User: The target is a DNA-binding response regulator of the OmpR family: MPYTILVADDEPAIRTMLEVILSADGHEIVAVPDGKAALDYLRDHTPDVMLLDIKMPHMDGFEICSRVKRVKRLRDTPVLLLTGFDDDQTRDHAKLVGADDIVYKPLSGKNLRGRVNQLVAARRP

The starting antibody Fv is: VH: QVQLVQSGAEVKKPGASVKVSCKAFGYNFIFSKIHWVRQAPGQGLEWVGWISVFSGYANYAQKFQGRVTMTRDTSISTAYMELSRLRSDDTAVYYCARLLWGLDIEHIWGQGTMVTVSS VL: DIQMTQSPSSVSASVGDRVTIACRASESINDFLNWYQQRPGKAPQLLIYAASSLQSGVPSRFSGSGSGTDFTLTINSLQPEDFATYYCQQDFGYVYTFGGGTKLEIK

A model of the two together, with the target as the first chain:
Amino acid sequence: MPYTILVADDEPAIRTMLEVILSADGHEIVAVPDGKAALDYLRDHTPDVMLLDIKMPHMDGFEICSRVKRVKRLRDTPVLLLTGFDDDQTRDHAKLVGADDIVYKPLSGKNLRGRVNQLVAARRP
Amino acid sequence: QVQLVQSGAEVKKPGASVKVSCKAFGYNFIFSKIHWVRQAPGQGLEWVGWISVFSGYANYAQKFQGRVTMTRDTSISTAYMELSRLRSDDTAVYYCARLLWGLDIEHIWGQGTMVTVSS
Amino acid sequence: DIQMTQSPSSVSASVGDRVTIACRASESINDFLNWYQQRPGKAPQLLIYAASSLQSGVPSRFSGSGSGTDFTLTINSLQPEDFATYYCQQDFGYVYTFGGGTKLEIK
């Protein structure tokens, strides 16, 4: 069954690449360029999974994740944070804000699809 | 252990500017979001804005657009709020606060900074 | 900016009473609504987040309900320390707003 995936990243090339990677399994991709657009989408929609770039103008992926995990409608939606920073502080803060996974750039298409599918499947139906 | 310590009280004339500091202790400041909230004497709470320490970007309430600037200096774990073109109705206690930290929402408030605008 | 309207602006009550405070948002904010208590001369303290979730360390006599535009804070069996001002606050958008406050006074 296809899932709806919200993708937020401020780099157009990354958004396009994520759309290609994740559409390969037939999922519907909602790609937005920043945290404000992500919040606007989330006002009226509950995606099956979210991929959030950590560093974005004004509203970063940590902040969006924290808000999502505090709200009853959205808290069960898996959140994967995307980052180019592979350090202990970033990893620890991702856990603190309730992220379900952290994925490091550059992205592996097979690996990313696998992680997304595992997280959604592990949620109760 | 976790705390926010603000600069001292200020007395200003109308038309001047004020810059209030907020120094963080006991946690990793780089990931912080620092909110600024004011309260005029006998009045309610009014949100001024917030700054992401991580990105350096700030978001302001519409009422303060064009008069407020929020900055930070990560090397000394300090956030700043500067309010310009002061008026007598800007007289208030100004708080800095960490209103969101992970899933366990531990709100930490500074002690407040009284800013008095009078001729 | 999303406007938050609280009612009543003040209420007189006795120890042991049940008190209800209402908050209305100018547009739907889902359950992105927080409740704060402020005692005289003190900074505000969080009571309820996400409309109905009780903050750690807050007594169970406090409860929150509502979603969308209409929200309620209820205090069961008032205690002397509960005489304070209460604020709702939305964090739905990237800017925040507070309600006007409700002052709870001893009768």

Where do they meet?

Expert: The site spans helical residues around R43, E63 to V71, and H93 to V97, plus the loop from I54 to D60. Target residues have no prefix, H: and L: mark the antibody's heavy and light chains, and numbering is sequential along each chain. All structures and binding outcomes here are computed, not measured.

User: The first candidate combines H:S55M, H:N59H and L:N30F. H:S55 has no stable contact, H:N59 grazes H58, and L:N30 hydrogen-bonds to R73 and the R43 backbone. Is it worth pursuing?

Expert: Yes, it is predicted to bind better and becomes the current lead. H:M55 rests on K55, H:H59 lies against H58 and bonds to its backbone, and L:F30 covers R43, V71 and R73. Broader packing may help, but no single mutation can take the credit.

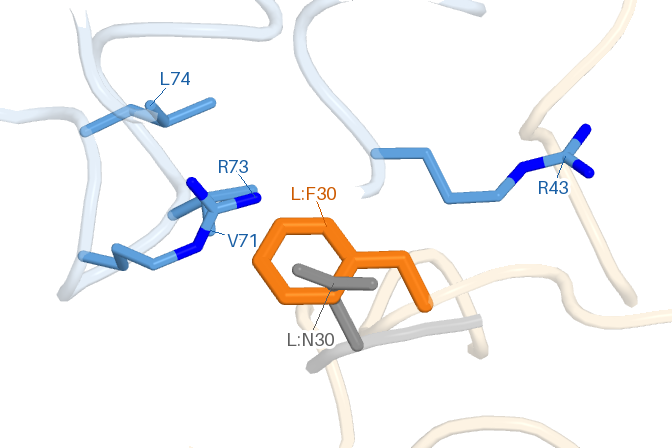
L:N30F beside R43, V71 and R73, with the old side chain gray, the new one orange and target residues blue. The close-ups each come from a single predicted structure, whose polar contacts are dashed; only those that persist from model to model count as bonds in the text.

User: H:F54 touches I54, K55, D60 and F62, while H:L103 touches K69, V97 and G98 and shares a backbone hydrogen bond with L96. Would H:F54N and H:L103Y, with L:F30W replacing the new phenylalanine, bind better or worse?

Expert: Far worse, by prediction. No reliable pose emerges, so contacts cannot explain the drop.

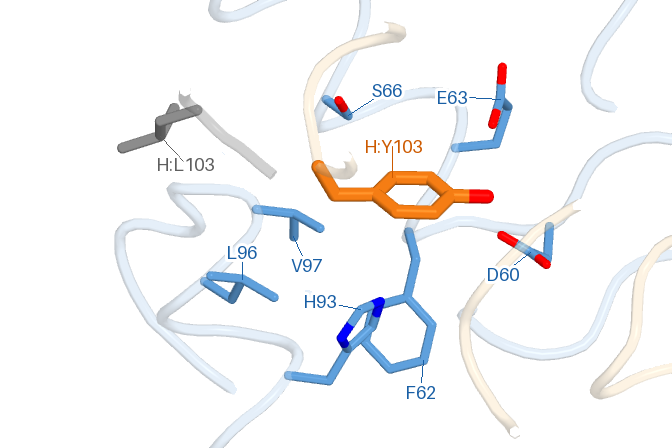
H:L103Y laid onto the earlier pose, near S66, H93, L96 and V97.

User: Describe the change in affinity from L:F30Q alone, which removes the ring lying on R43, V71 and R73.

Expert: Predicted affinity holds about steady, and the current lead stays. Glutamine hydrogen-bonds to R73 and the R43 backbone, as the original asparagine does. Polar bonds apparently can substitute for aromatic packing here.

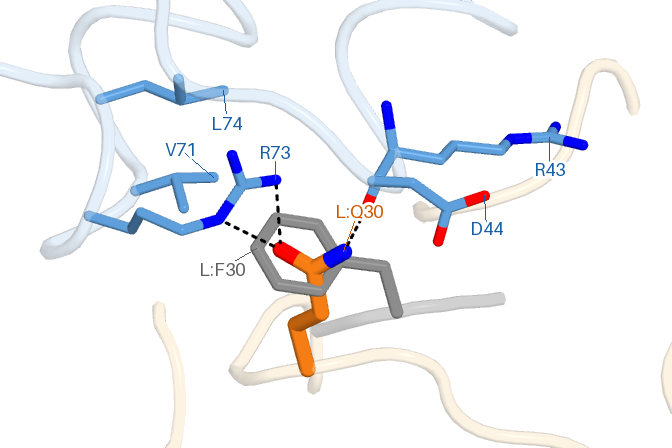
L:F30Q beside R43, V71 and R73.

User: H:L103E replaces the leucine against K69 and L96 to G98. Is binding lower or higher?

Expert: Lower, in the prediction. Glutamate finds no lasting contact, and H:W101 leaves H93 and L96. Despite nearby K69, this largely nonpolar patch probably cannot repay the cost of stripping water from a charge.

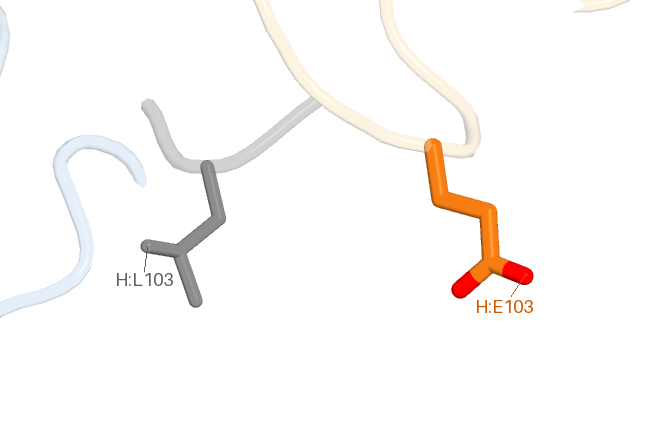
H:L103E, with the old binder laid onto the new pose and no target residue close enough to draw.

User: Evaluate H:W101R, H:I105L and L:S28V together. H:W101 sits on H93 and L96, H:I105 meets R70, and L:S28 brushes R43.

Expert: This candidate is expected to underperform the current lead. H:R101 forms a salt bridge with E63 but crowds R67 and R70, H:L105 meets L96, and L:V28 still only brushes R43. Repulsion among the arginines and lost tryptophan packing may outweigh the bridge.

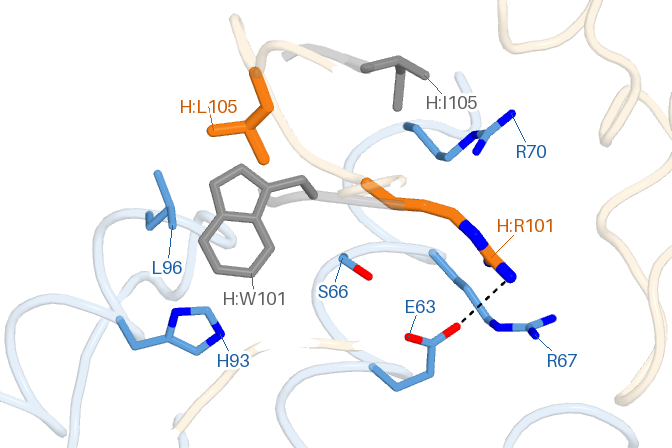
H:W101R and H:I105L among E63, R67, R70, H93 and L96.

User: H:M55T shortens the side chain resting on K55. Is that likely to harm binding?

Expert: No, it is predicted to help, and this becomes the current lead. Threonine nestles against P57 and hydrogen-bonds to its backbone. A short hydroxyl-bearing residue seems to suit this loop, though hydrogen bonds also shift elsewhere, including a new one from H:N28 to Q89.

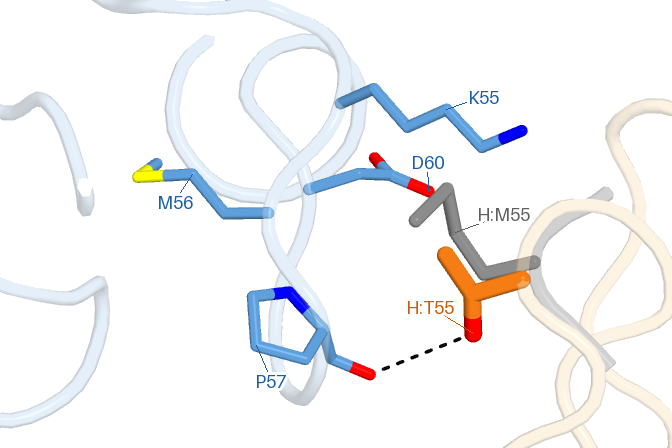
H:M55T beside K55, M56 and P57.

User: H:F54 lies between I54 and F62, H:Y57 on P57 and H58, and L:F32 on L39, R67 and V71. Is a candidate with H:F54H, H:Y57R and L:F32S worth pursuing?

Expert: No, its predicted binding is far worse. Making three aromatic contacts more polar plausibly costs packing, but there is no trustworthy pose to confirm that.

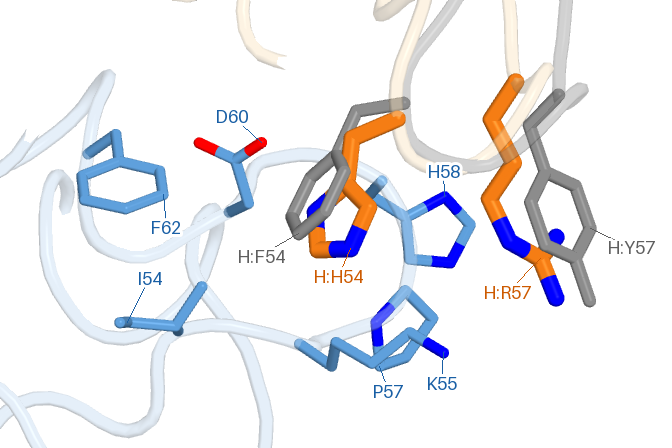
H:F54H and H:Y57R near I54, P57, H58 and F62.

User: H:F31 contacts F62, Q89 and H93, H:I105 contacts R70, and H:H107 just reaches R70. Would H:F31V, H:I105D and H:H107D bind better or worse?

Expert: Worse than the current lead, as modelled. H:V31 keeps only H93, H:D105 skims L96, and H:D107 has no consistent partner. Neither acid pairs with R70, and H:F54 slips off I54, K55 and D60, which suggests packing is lost with no electrostatic return.

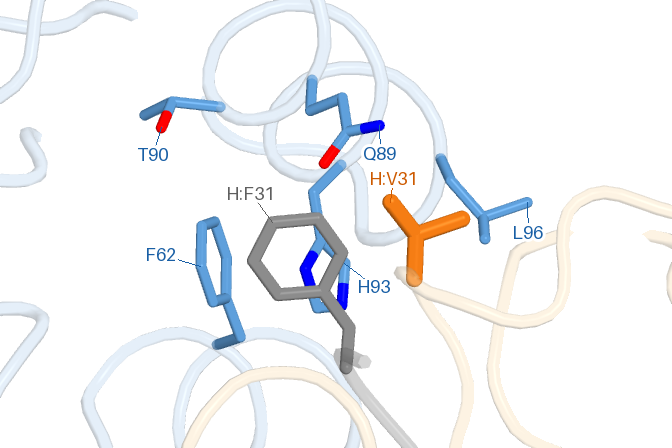
H:F31V beside F62, Q89 and H93.

User: Describe the effect of H:F54Y, H:W101E and L:S28Y. The old residues respectively sit between I54 and F62, cover H93 and L96, and graze R43.

Expert: Predicted affinity falls. H:Y54 keeps I54 and K55 but loses D60 and F62, while H:E101 hardly reaches S66 and V97. L:Y28 gains packing against R43, apparently too little to offset the heavy-chain losses.

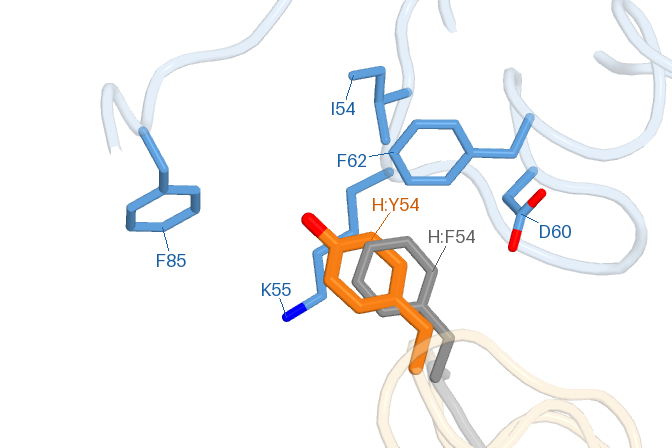
H:F54Y among I54, K55, D60 and F62.

User: H:F54R and H:W101V remove those same two rings, and L:Y94P removes one touching K36, H58 and M59. Is binding lower or higher?

Expert: Predicted binding is much lower. H:R54 forms a salt bridge with D60, H:V101 makes backbone hydrogen bonds to S66 and R70, and L:P94 has no steady contact. The new polar links seem a poor exchange for three aromatic surfaces.

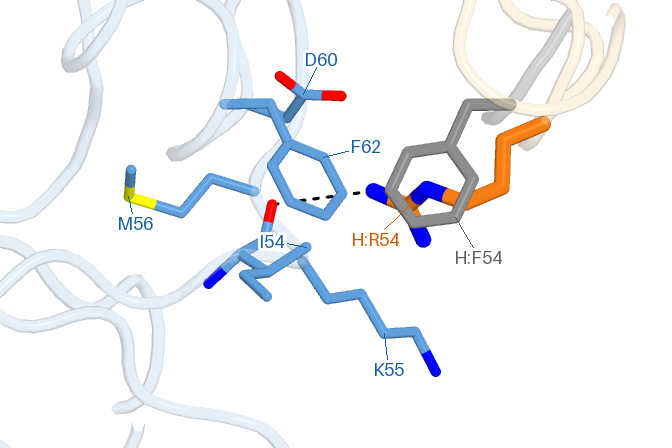
H:F54R near I54, D60 and F62.

User: Evaluate H:I30N, H:G102H and L:G93E. H:I30 grazes Q89, the H:G102 backbone bonds to S66, and L:G93 lightly touches K36, M59 and R67.

Expert: It probably underperforms the current lead, going by the prediction. H:N30 still grazes Q89, and H:H102 trades the hydrogen bond for packing against S66 and L96. L:E93 pairs with R43 but approaches D40. That repulsion, or added bulk at the glycines, may be responsible.

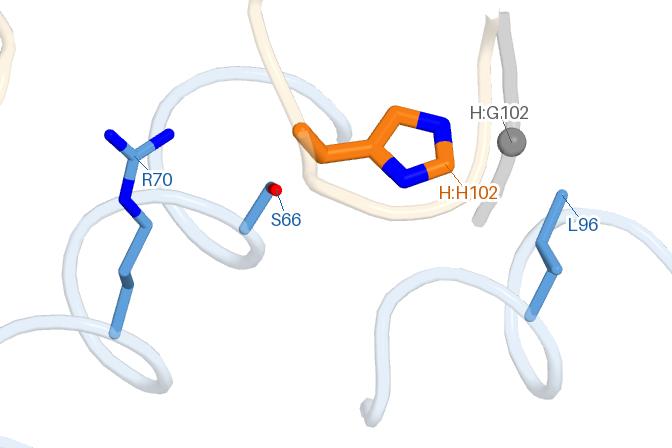
H:G102H near S66, R70 and L96, with the old binder laid onto the new pose.

User: Is L:Y94I, at the contact with K36, H58 and M59, likely to be harmful?

Expert: Yes, it is expected to weaken binding. Isoleucine touches the same three residues, so the local contacts do not explain it. Losses elsewhere, including H:L100 against R70, may contribute.

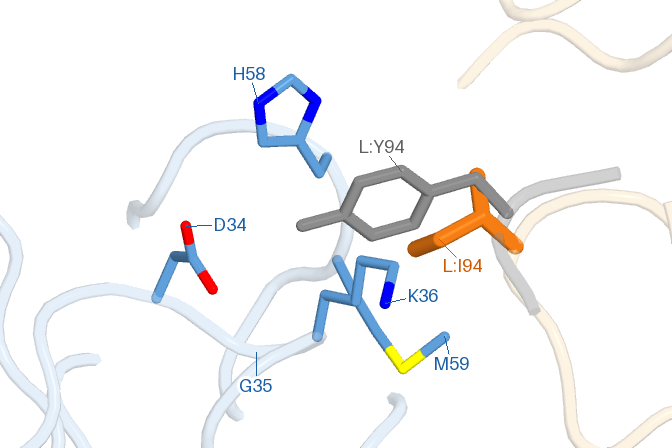
L:Y94I beside K36, H58 and M59.

User: H:K33 forms a salt bridge with E63, H:H59 hydrogen-bonds to H58, and L:F32 touches L39, R67 and V71. Are H:K33R, H:H59N and L:F32W worth pursuing together?

Expert: Yes, predicted binding improves, making this the current lead. H:R33 keeps the bridge and also packs against E63, and the restored H:N59 bonds to both the side chain and backbone of H58. L:W32 adds L42, L74 and a hydrogen bond to the R67 backbone. Its larger ring plausibly fills this hydrophobic patch better, though its contribution is not isolated. Elsewhere, L:D91 gains a salt bridge with R70, while H:T55 loses its bond to P57.

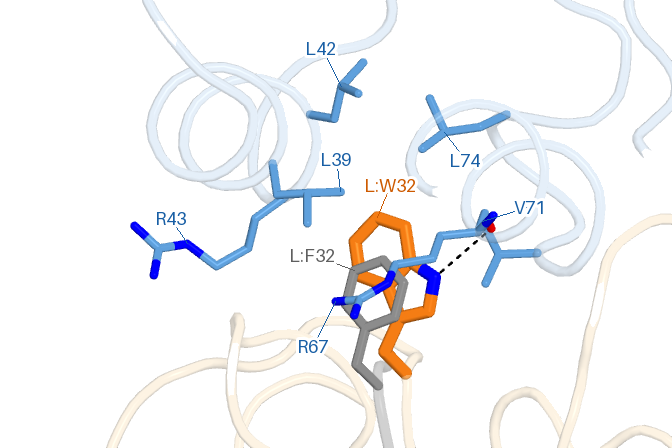
L:F32W among L39, L42, R67, V71 and L74.

User: H:L100 leans on R70, L:D91 pairs with it, and the L:D91 and L:G93 backbones bond to R67. Would H:L100D, L:D91Q and L:G93A bind better or worse?

Expert: Far worse, according to the prediction. Both backbone bonds survive, but L:Q91 loses the salt bridge and H:D100 sits near E63. Giving up two contacts with R70 while bringing acids together is the likely cost.

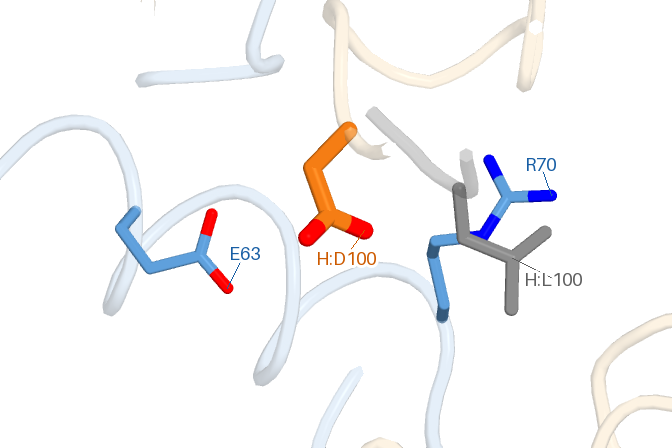
H:L100D near E63 and R70.

User: Describe the effect of H:L100D with H:G102N and L:W32M. The old residues respectively lean on R70, bond to S66, and fill the patch between L39 and L74.

Expert: Predicted affinity falls sharply. H:D100 again approaches E63, H:N102 touches L96 instead of bonding to S66, and L:M32 keeps only R67 and V71. H:L100D is suspect because it appears in two large drops, but it is never tested alone.

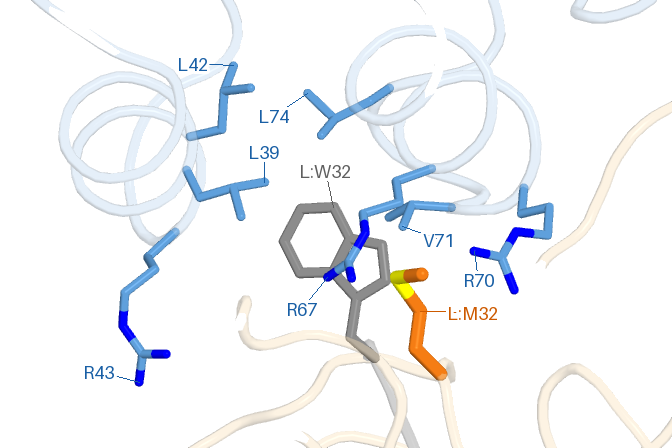
L:W32M among L39, L42, R67, V71 and L74.

User: Which design is best overall?

Expert: The one carrying H:K33R, H:S55T, L:N30F and L:F32W relative to the start, with far better predicted binding and a confidently modelled interface: VH: QVQLVQSGAEVKKPGASVKVSCKAFGYNFIFSRIHWVRQAPGQGLEWVGWISVFTGYANYAQKFQGRVTMTRDTSISTAYMELSRLRSDDTAVYYCARLLWGLDIEHIWGQGTMVTVSS VL: DIQMTQSPSSVSASVGDRVTIACRASESIFDWLNWYQQRPGKAPQLLIYAASSLQSGVPSRFSGSGSGTDFTLTINSLQPEDFATYYCQQDFGYVYTFGGGTKLEIK

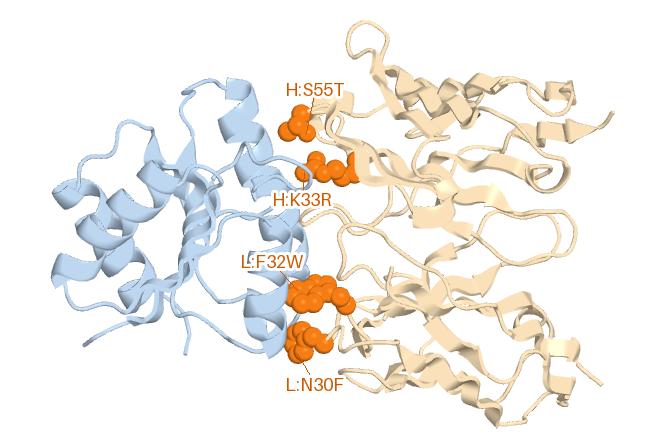
The final complex, with the target pale blue, the binder pale orange and the side chains changed by H:K33R, H:S55T, L:N30F and L:F32W as orange spheres.

User: What does this target want from a binder?

Expert: The predictions favor broad aromatic and hydrophobic coverage: H:F54 on I54 and F62, H:Y57 on P57 and H58, H:F31 on H93, H:W101 on L96, H:L100 on R70, and L:W32 among L39, V71 and L74. Charges fit where they have a clear partner, as H:R33 does in E63 and L:D91 in R70, and glycines at H:102 and L:93 supply backbone hydrogen bonds. Most of this rests on combined mutations.

Single mutations give firmer guidance, favoring threonine over methionine at H:55, leucine over glutamate at H:103, and tyrosine over isoleucine at L:94. L:30 accepts either phenylalanine or glutamine.

The predictions argue against trading the main aromatic contacts for small or charged residues, and against placing acids near E63 or D40 or a base near R67 and R70. A new salt bridge does not by itself signal a better design.